# An antibody Fv at the active-site face of thioredoxin

The target is a thioredoxin from a Candidatus Melainabacteria bacterium. All structures and outcomes here are computed, not measured, and real binding may differ.

Target sequence: MYNIFMITKLDEKNFDEYTKSGLKVVEFFAEWCGYCKMQKPILEEMEKVNIGQIDAEKSPSIARKFNINGFPTMIIMKNGSEVDRLVGFHSKYDIMSVVMKYLK

Starting design: VH: QVQLVQSGAEVKKPGASVKVSCKASGYTFTNSISHWVRQAPGQGLEWMGWIDFFFDETNYAQKFQGRVTMTRDTSISTAYMELSRLRSDDTAVYYCARDLPNRPYTYYRAAHYWGQGTLVTVSS VL: DIQMTQSPSSLSASVGDRVTITCRASQSVVSFLNWYQQKPGKAPKLLIYAASKLQSGVPSRFSGSGSGTDFTLTISSLQPEDFATYYCQQTLFKPLTFGQGTKVEIK

Structure prediction before any mutation:
């Protein structure tokens, strides 16, 4: 209610459009991944950042493009390009610390 | 040094159950996935499932769903695999294996530590 | 289930030879591919994880490459202790399927 940021579910159909502009955090996950389940509520409470999620089992071609080799992995996208990444589970503070480097 | 020590060989009749244990000796890992993999005589490796010690969650290969139960006792760093309704084609060496240590809380799902194996023979 | 097909099924090579083993997945497994070595009567040993990452304590003559569906394990200079069976394993999809194995025999 207090913010309009929502997690966007991504696949081949919307990935390019979602990531082509602005600053986005793109999380790659798998359904079997316990740390991904633990990460989800943290991502849901984040403010002032747009977050997309990709199921690597359903969209392996996108996961391959970014050379994903562990879960969760968050790719920091700025205007269609990867500018940073976080591998593994991270706190809200850790994620925002990285994101803030690219807000300027 | 971490070692995984499994329970001894077992001989079972068709229809019975077997429960294999796998204890980590030395340092105890609390954030790890314990896999079970079997190998029939002269055959390759077959993944059966895993249990996540941290989340107490299981994931079984569909082939074993309904016959396999994987449990753990974190206080003694021991994983268990029970296979029920045994048949002759369940004769195999059963291995436990644990993933690389989680750091920083990343799933690589690469079995680094392996037990010595437990031969389970199912014969009439 | 994802089928993992190794080639060749067996090979014989001399000490010092470069040995290449391939693994093909029936669909993309991205880089979620491990390589294991197993000697007779012993448990498997992890060599390579995430397609190309060398496990600690594994000799640098072992390397892994590939992504998607096609993967390669290379032994740059075969040693006598490398007599073993080698397995690939994909770890993206449940069940975590192994290849059928490649037996390497030293002449």

Residues are numbered sequentially along each chain, not by an antibody scheme. The heavy chain covers the target's Trp32 to Lys37 stretch, with CDR-H3 also reaching its Gly70, Phe71 and Gly88. The light chain lies over target Glu57 to Phe71. Each round is compared with the reference, the best design so far, which begins as this one.

## The light-chain loops and the Tyr35 patch

Round 1 changes light-chain Ser31 to Glu, replacing a hydrogen-bond partner of target Asn67. The variant is predicted to perform far worse than the reference. It has no reliable pose, but a long, charged side chain may be unable to reproduce serine's short-range bond.

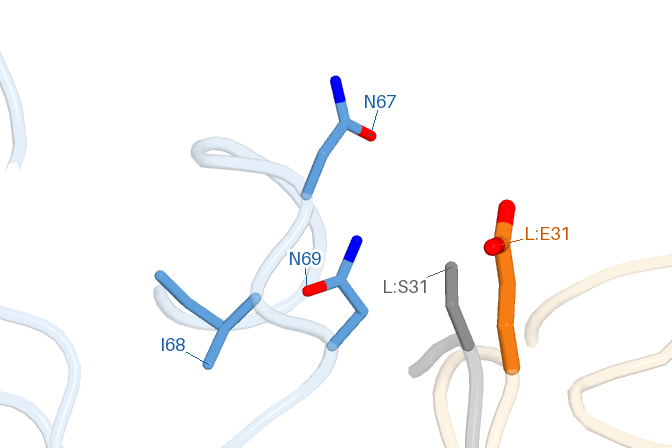
Light-chain Ser31 to Glu near target Asn67 to Asn69, with the old side chain gray, the new orange and the target blue. Only one of the repeated predictions is pictured each time, with dashes for its possible hydrogen bonds; the discussion ignores those that don't recur across predictions.

Round 2 changes heavy-chain Tyr107 to Ile and light-chain Leu92 to Ile. The tyrosine covers target Trp32 to Tyr35 and bonds backbone to backbone with Phe71; the leucine touches target Glu57 and Phe71, and its backbone bonds to Trp32. Modelled binding gets worse, and the pose is uncertain. Isoleucine branches close to the backbone and could disturb either bond.

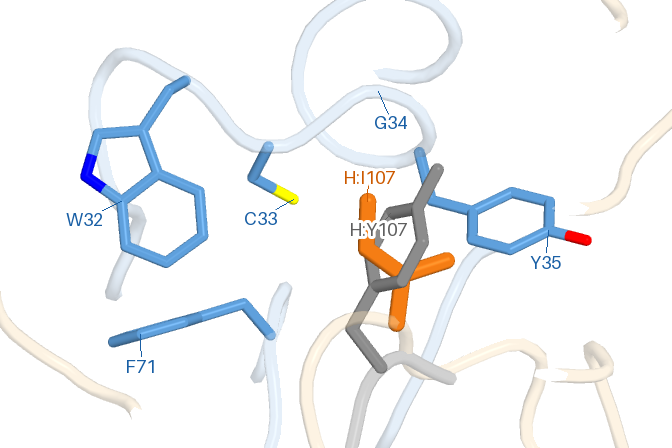
Heavy-chain Tyr107 to Ile beside target Trp32 to Tyr35 and Phe71.

Round 3 changes light-chain Phe32 to Ala, where the ring rests against target Ile68 to Phe71. According to the prediction, the binder becomes far worse at holding the target. No dependable pose emerges; a methyl group probably leaves that loop uncovered.

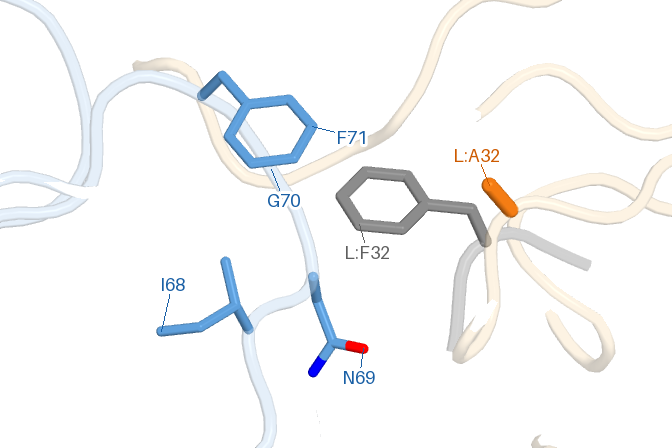
Light-chain Phe32 to Ala beside target Ile68 to Phe71.

Round 4 changes heavy-chain Phe55 to Tyr, at a contact with target Gly34 and Tyr35. Next to the reference, the variant is expected to bind far worse. With the pose unresolved, one can only suspect that the added hydroxyl lacks room or a partner.

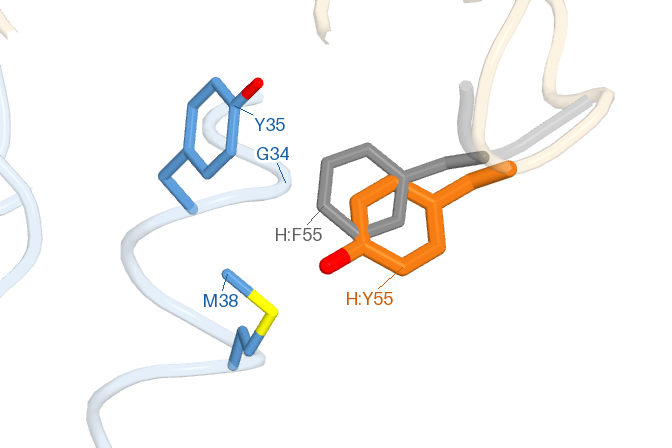
Heavy-chain Phe55 to Tyr, overlaid on the earlier pose, near target Gly34, Tyr35 and Met38.

Round 5 combines heavy-chain Pro104 to Val with light-chain Val30 to Arg and Phe32 to Tyr. On the target, the proline grazes Val87 to Phe89, the valine meets Pro60, Ala63 and Arg64, and the phenylalanine covers Ile68 to Phe71. Predicted performance falls far below the reference, with no trustworthy pose. An arginine beside target Arg64 could be repelled, though no substitution is isolated.

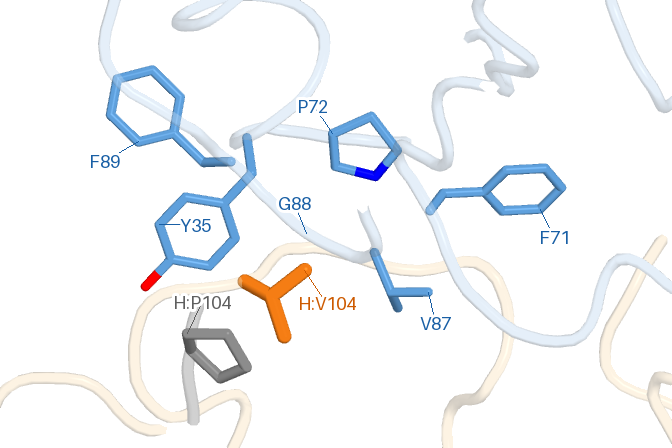
Heavy-chain Pro104 to Val, overlaid on the earlier pose, near target Val87 to Phe89.

Round 6 pairs heavy-chain Phe55 to Tyr, by target Gly34 and Tyr35, with light-chain Leu92 to Ile, by target Trp32, Glu57 and Phe71. Computed binding gets far worse, and the placement is again uncertain. The tyrosine alone does as much, so this says little about the isoleucine.

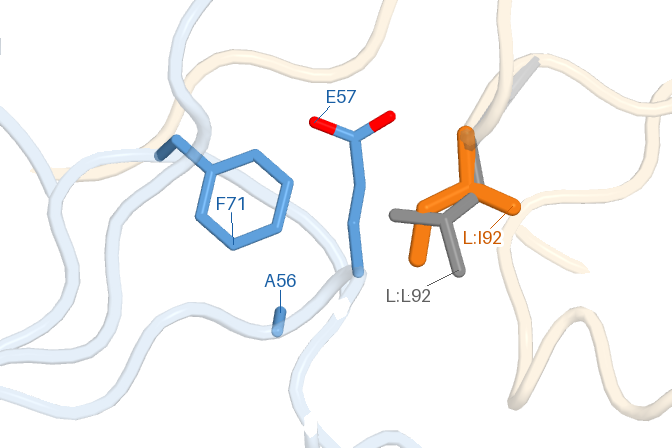
Light-chain Leu92 to Ile, overlaid on the earlier pose, near target Ala56, Glu57 and Phe71.

## CDR-H3 along the target's backbone

Round 7 changes heavy-chain Tyr105 to Gly and light-chain Thr91 to Ser. The tyrosine leans on target Tyr35, and the threonine brushes target Trp32. The pair is predicted to hold the target better and enters the reference. Gly105 forms a backbone hydrogen bond with target Phe89, while Ser91 has no lasting contact. Heavy-chain Arg109 gains contact with target Phe71, and light-chain Leu96 with target Trp32. Glycine may let the loop settle closer, although the serine could also contribute.

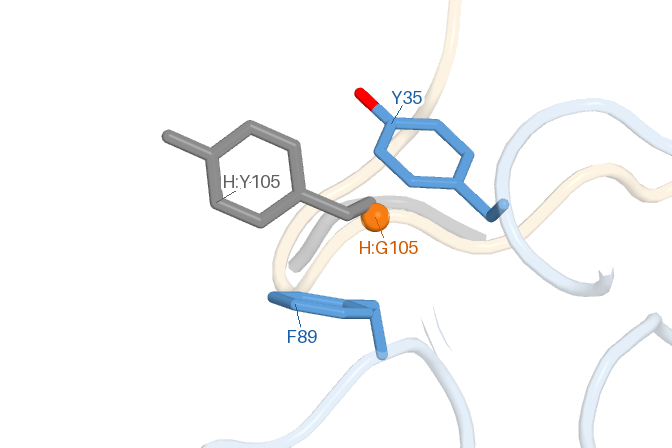
Heavy-chain Tyr105 to Gly near target Tyr35 and Phe89.

Round 8 changes heavy-chain Tyr108 to Phe, a residue lying against target Asn69 and Gly70. The variant is expected to bind worse than the reference and is dropped. Phe108 keeps no stable contact, and light-chain Ala50 loses target Asn69. This polar patch seems to prefer a polar tip.

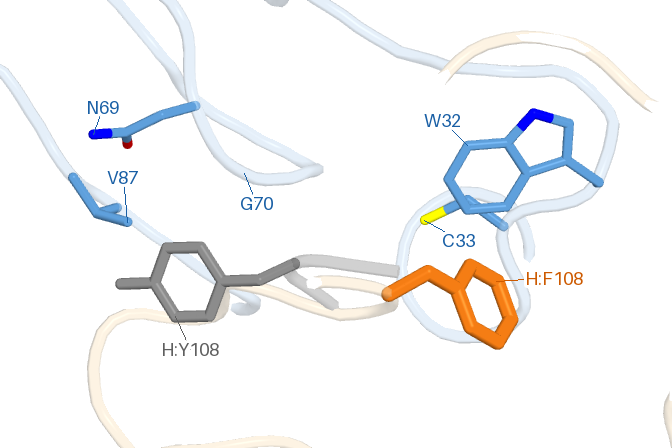
Heavy-chain Tyr108 to Phe near target Asn69 and Gly70.

Round 9 changes heavy-chain Tyr107 to Glu. In the current reference, the tyrosine touches target Tyr35 and bonds to the Phe71 backbone. The variant performs better in the prediction and becomes the reference. Glu107 keeps these contacts, touches target Trp32, Cys33 and Phe71, and hydrogen-bonds to the backbone of Gly34 and Tyr35. Those last residues begin a helix, where free backbone NH groups suit a carboxylate, which likely explains the gain.

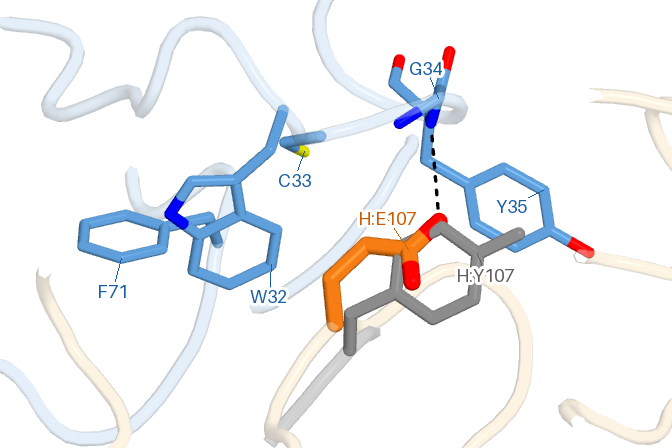
Heavy-chain Tyr107 to Glu beside target Trp32 to Tyr35 and Phe71.

Round 10 combines heavy-chain Pro104 to Gly and Tyr108 to Arg with light-chain Phe93 to Tyr. The proline has no lasting contact, the tyrosine grazes target Asn69, and the phenylalanine touches target Glu57. Modelled binding gets better, and all three are carried forward. Gly104 bonds backbone to backbone with target Phe89, Arg108 bonds to target Asn69, including its backbone, and Tyr93 bonds to the target Glu57 backbone. Heavy-chain Asn31 also gains a bond to target Tyr35. Each substitution plausibly helps, but their shares are unknown.

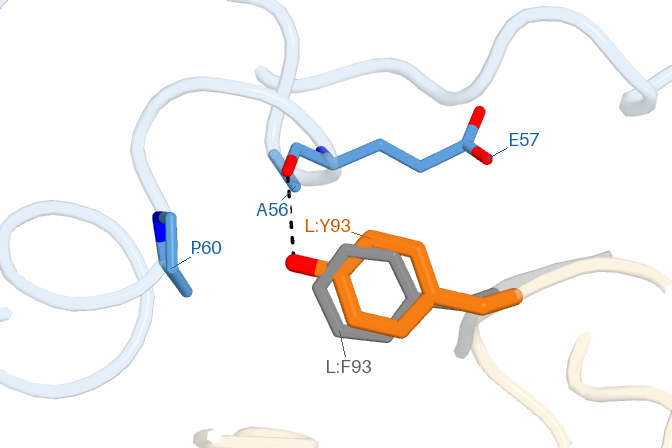
Light-chain Phe93 to Tyr near target Ala56, Glu57 and Pro60.

## Around target Trp32, Pro60 and Phe89

Round 11 changes heavy-chain Phe55 to Tyr, heavy-chain Arg109 to Asn and light-chain Phe32 to Met. The old residues touch target Gly34, Trp32 and Ile68 to Phe71, respectively. The prediction makes the binder far worse at holding the target. Tyr55 adds target Lys37 and Asn109 keeps Trp32, but Met32 retains only Asn69 and Phe71. Heavy-chain Asn31, Glu107 and Arg108 each lose a hydrogen bond, suggesting a wider shift in fit.

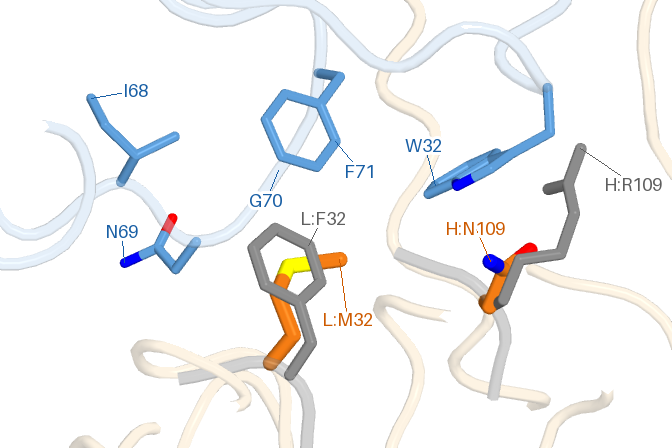
Light-chain Phe32 to Met and heavy-chain Arg109 to Asn near target Trp32 and Ile68 to Phe71.

Round 12 changes heavy-chain Arg109 to Phe and light-chain Ser28 to Tyr, at contacts with target Trp32 and Pro60, respectively. Next to the reference, predicted binding is far worse. Phe109 adds target Cys33 and Tyr28 bonds to target Arg64, but heavy-chain Arg108 packs less against target Asn69 and light-chain Tyr93 loses its bond to target Glu57. Either new ring might nudge the binder out of place.

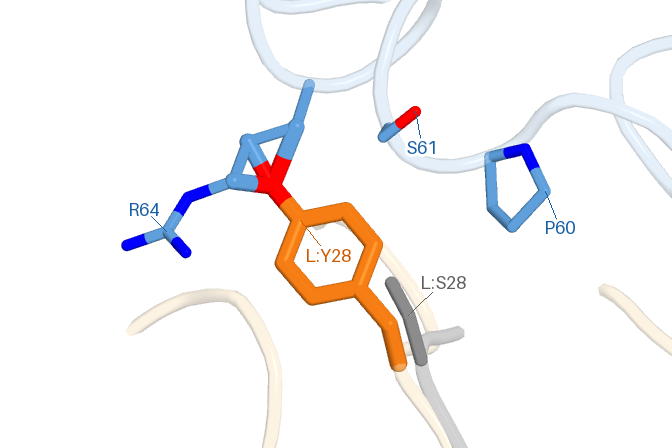
Light-chain Ser28 to Tyr near target Pro60, Ser61 and Arg64.

Round 13 changes heavy-chain Glu107 to Tyr and Ala111 to Met. The glutamate bonds to the target backbone at Gly34, Tyr35 and Phe71; the alanine makes no steady contact. The variant is expected to perform worse than the reference. Met111 stays off the target, Tyr107 lacks the Tyr35 bond, and light-chain Leu92 loses its bond to target Trp32. This fits round 9's preference for glutamate, though the methionine may matter too.

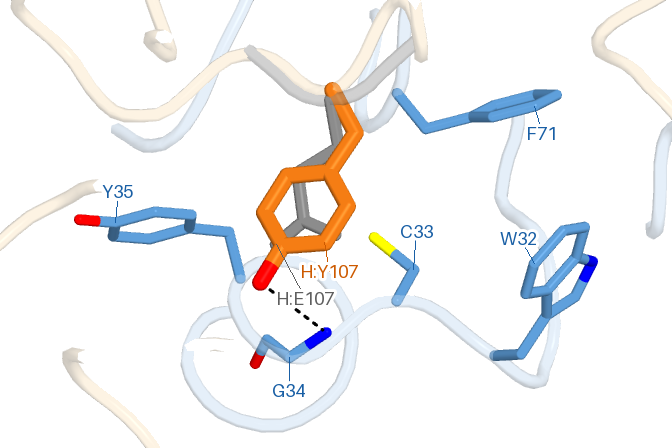
Heavy-chain Glu107 to Tyr beside target Trp32 to Tyr35 and Phe71.

Round 14 combines heavy-chain Glu57 to Asp and Gly105 to Asp with light-chain Ser91 to Phe. The glutamate forms a salt bridge with target Lys37, the glycine bonds to target Phe89, and the serine skims target Trp32. Computed binding gets far worse, with no credible pose. A shortened salt-bridge partner or crowding at either small residue could be responsible.

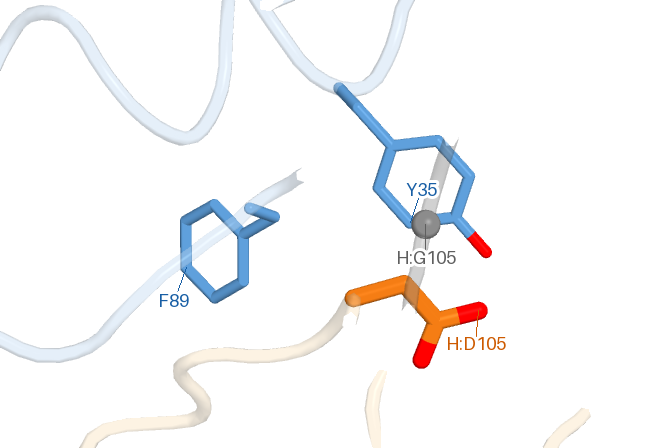
Heavy-chain Gly105 to Asp near target Tyr35 and Phe89.

Round 15 changes only heavy-chain Gly105 to Tyr, at its backbone bond with target Phe89. The binder is predicted to hold the target far worse. Tyr105 keeps the bond and touches target Tyr35 and Phe89, yet heavy-chain Gly104 loses its own Phe89 bond and Pro101 leaves Tyr35. The ring probably props the loop away from its closest fit.

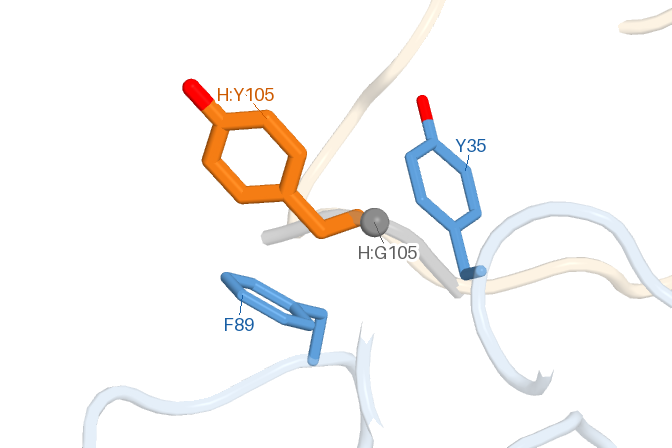
Heavy-chain Gly105 to Tyr near target Tyr35 and Phe89.

Round 16 changes heavy-chain Phe55 to Val and light-chain Ser28 to Ala, which touch target Gly34 and Pro60, respectively. The variant is expected to bind far worse than the reference. Val55 loses steady contact, Ala28 only grazes Pro60, and heavy-chain Thr106 leaves target Val87. Both replacements may be too small, but their effects cannot be separated.

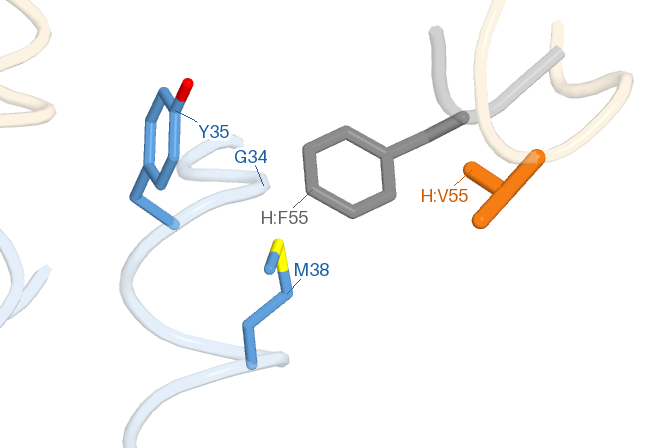
Heavy-chain Phe55 to Val near target Gly34, Tyr35 and Met38.

## The whole interface

The best design comes from round 10, with a confidently modelled interface and far better predicted binding than the start. It carries heavy-chain Gly104, Gly105, Glu107 and Arg108, and light-chain Ser91 and Tyr93.

Final design: VH: QVQLVQSGAEVKKPGASVKVSCKASGYTFTNSISHWVRQAPGQGLEWMGWIDFFFDETNYAQKFQGRVTMTRDTSISTAYMELSRLRSDDTAVYYCARDLPNRGGTERRAAHYWGQGTLVTVSS VL: DIQMTQSPSSLSASVGDRVTITCRASQSVVSFLNWYQQKPGKAPKLLIYAASKLQSGVPSRFSGSGSGTDFTLTISSLQPEDFATYYCQQSLYKPLTFGQGTKVEIK

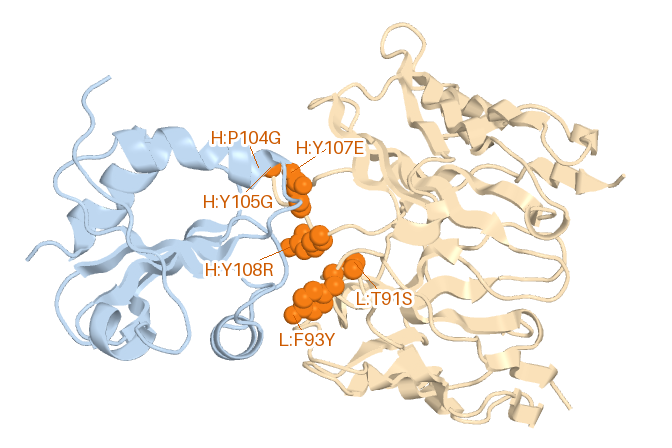
The final complex, with the target pale blue, the binder pale orange and side chains that differ from the start as orange spheres.

The predictions favor a CDR-H3 that hydrogen-bonds to the target's backbone. That means glutamate at heavy-chain 107 for the helix start at target Gly34 and Tyr35, and glycine at heavy-chain 105 beside target Phe89. Less certainly, since they arrive together, they favor glycine at heavy-chain 104, a long donor at heavy-chain 108 for target Asn69, and tyrosine at light-chain 93 for target Glu57.

They also favor keeping light-chain Phe32 over target Ile68 to Phe71, heavy-chain Phe55 by target Gly34, and a small polar residue at light-chain 31. Heavy-chain Arg109 and light-chain Leu92 at target Trp32, and heavy-chain Glu57 at target Lys37, are sensible to retain, though never varied alone. They disfavor a hydroxyl on heavy-chain Phe55, a nonpolar ring at heavy-chain 108, and bulk that adds contact at the cost of backbone hydrogen bonds.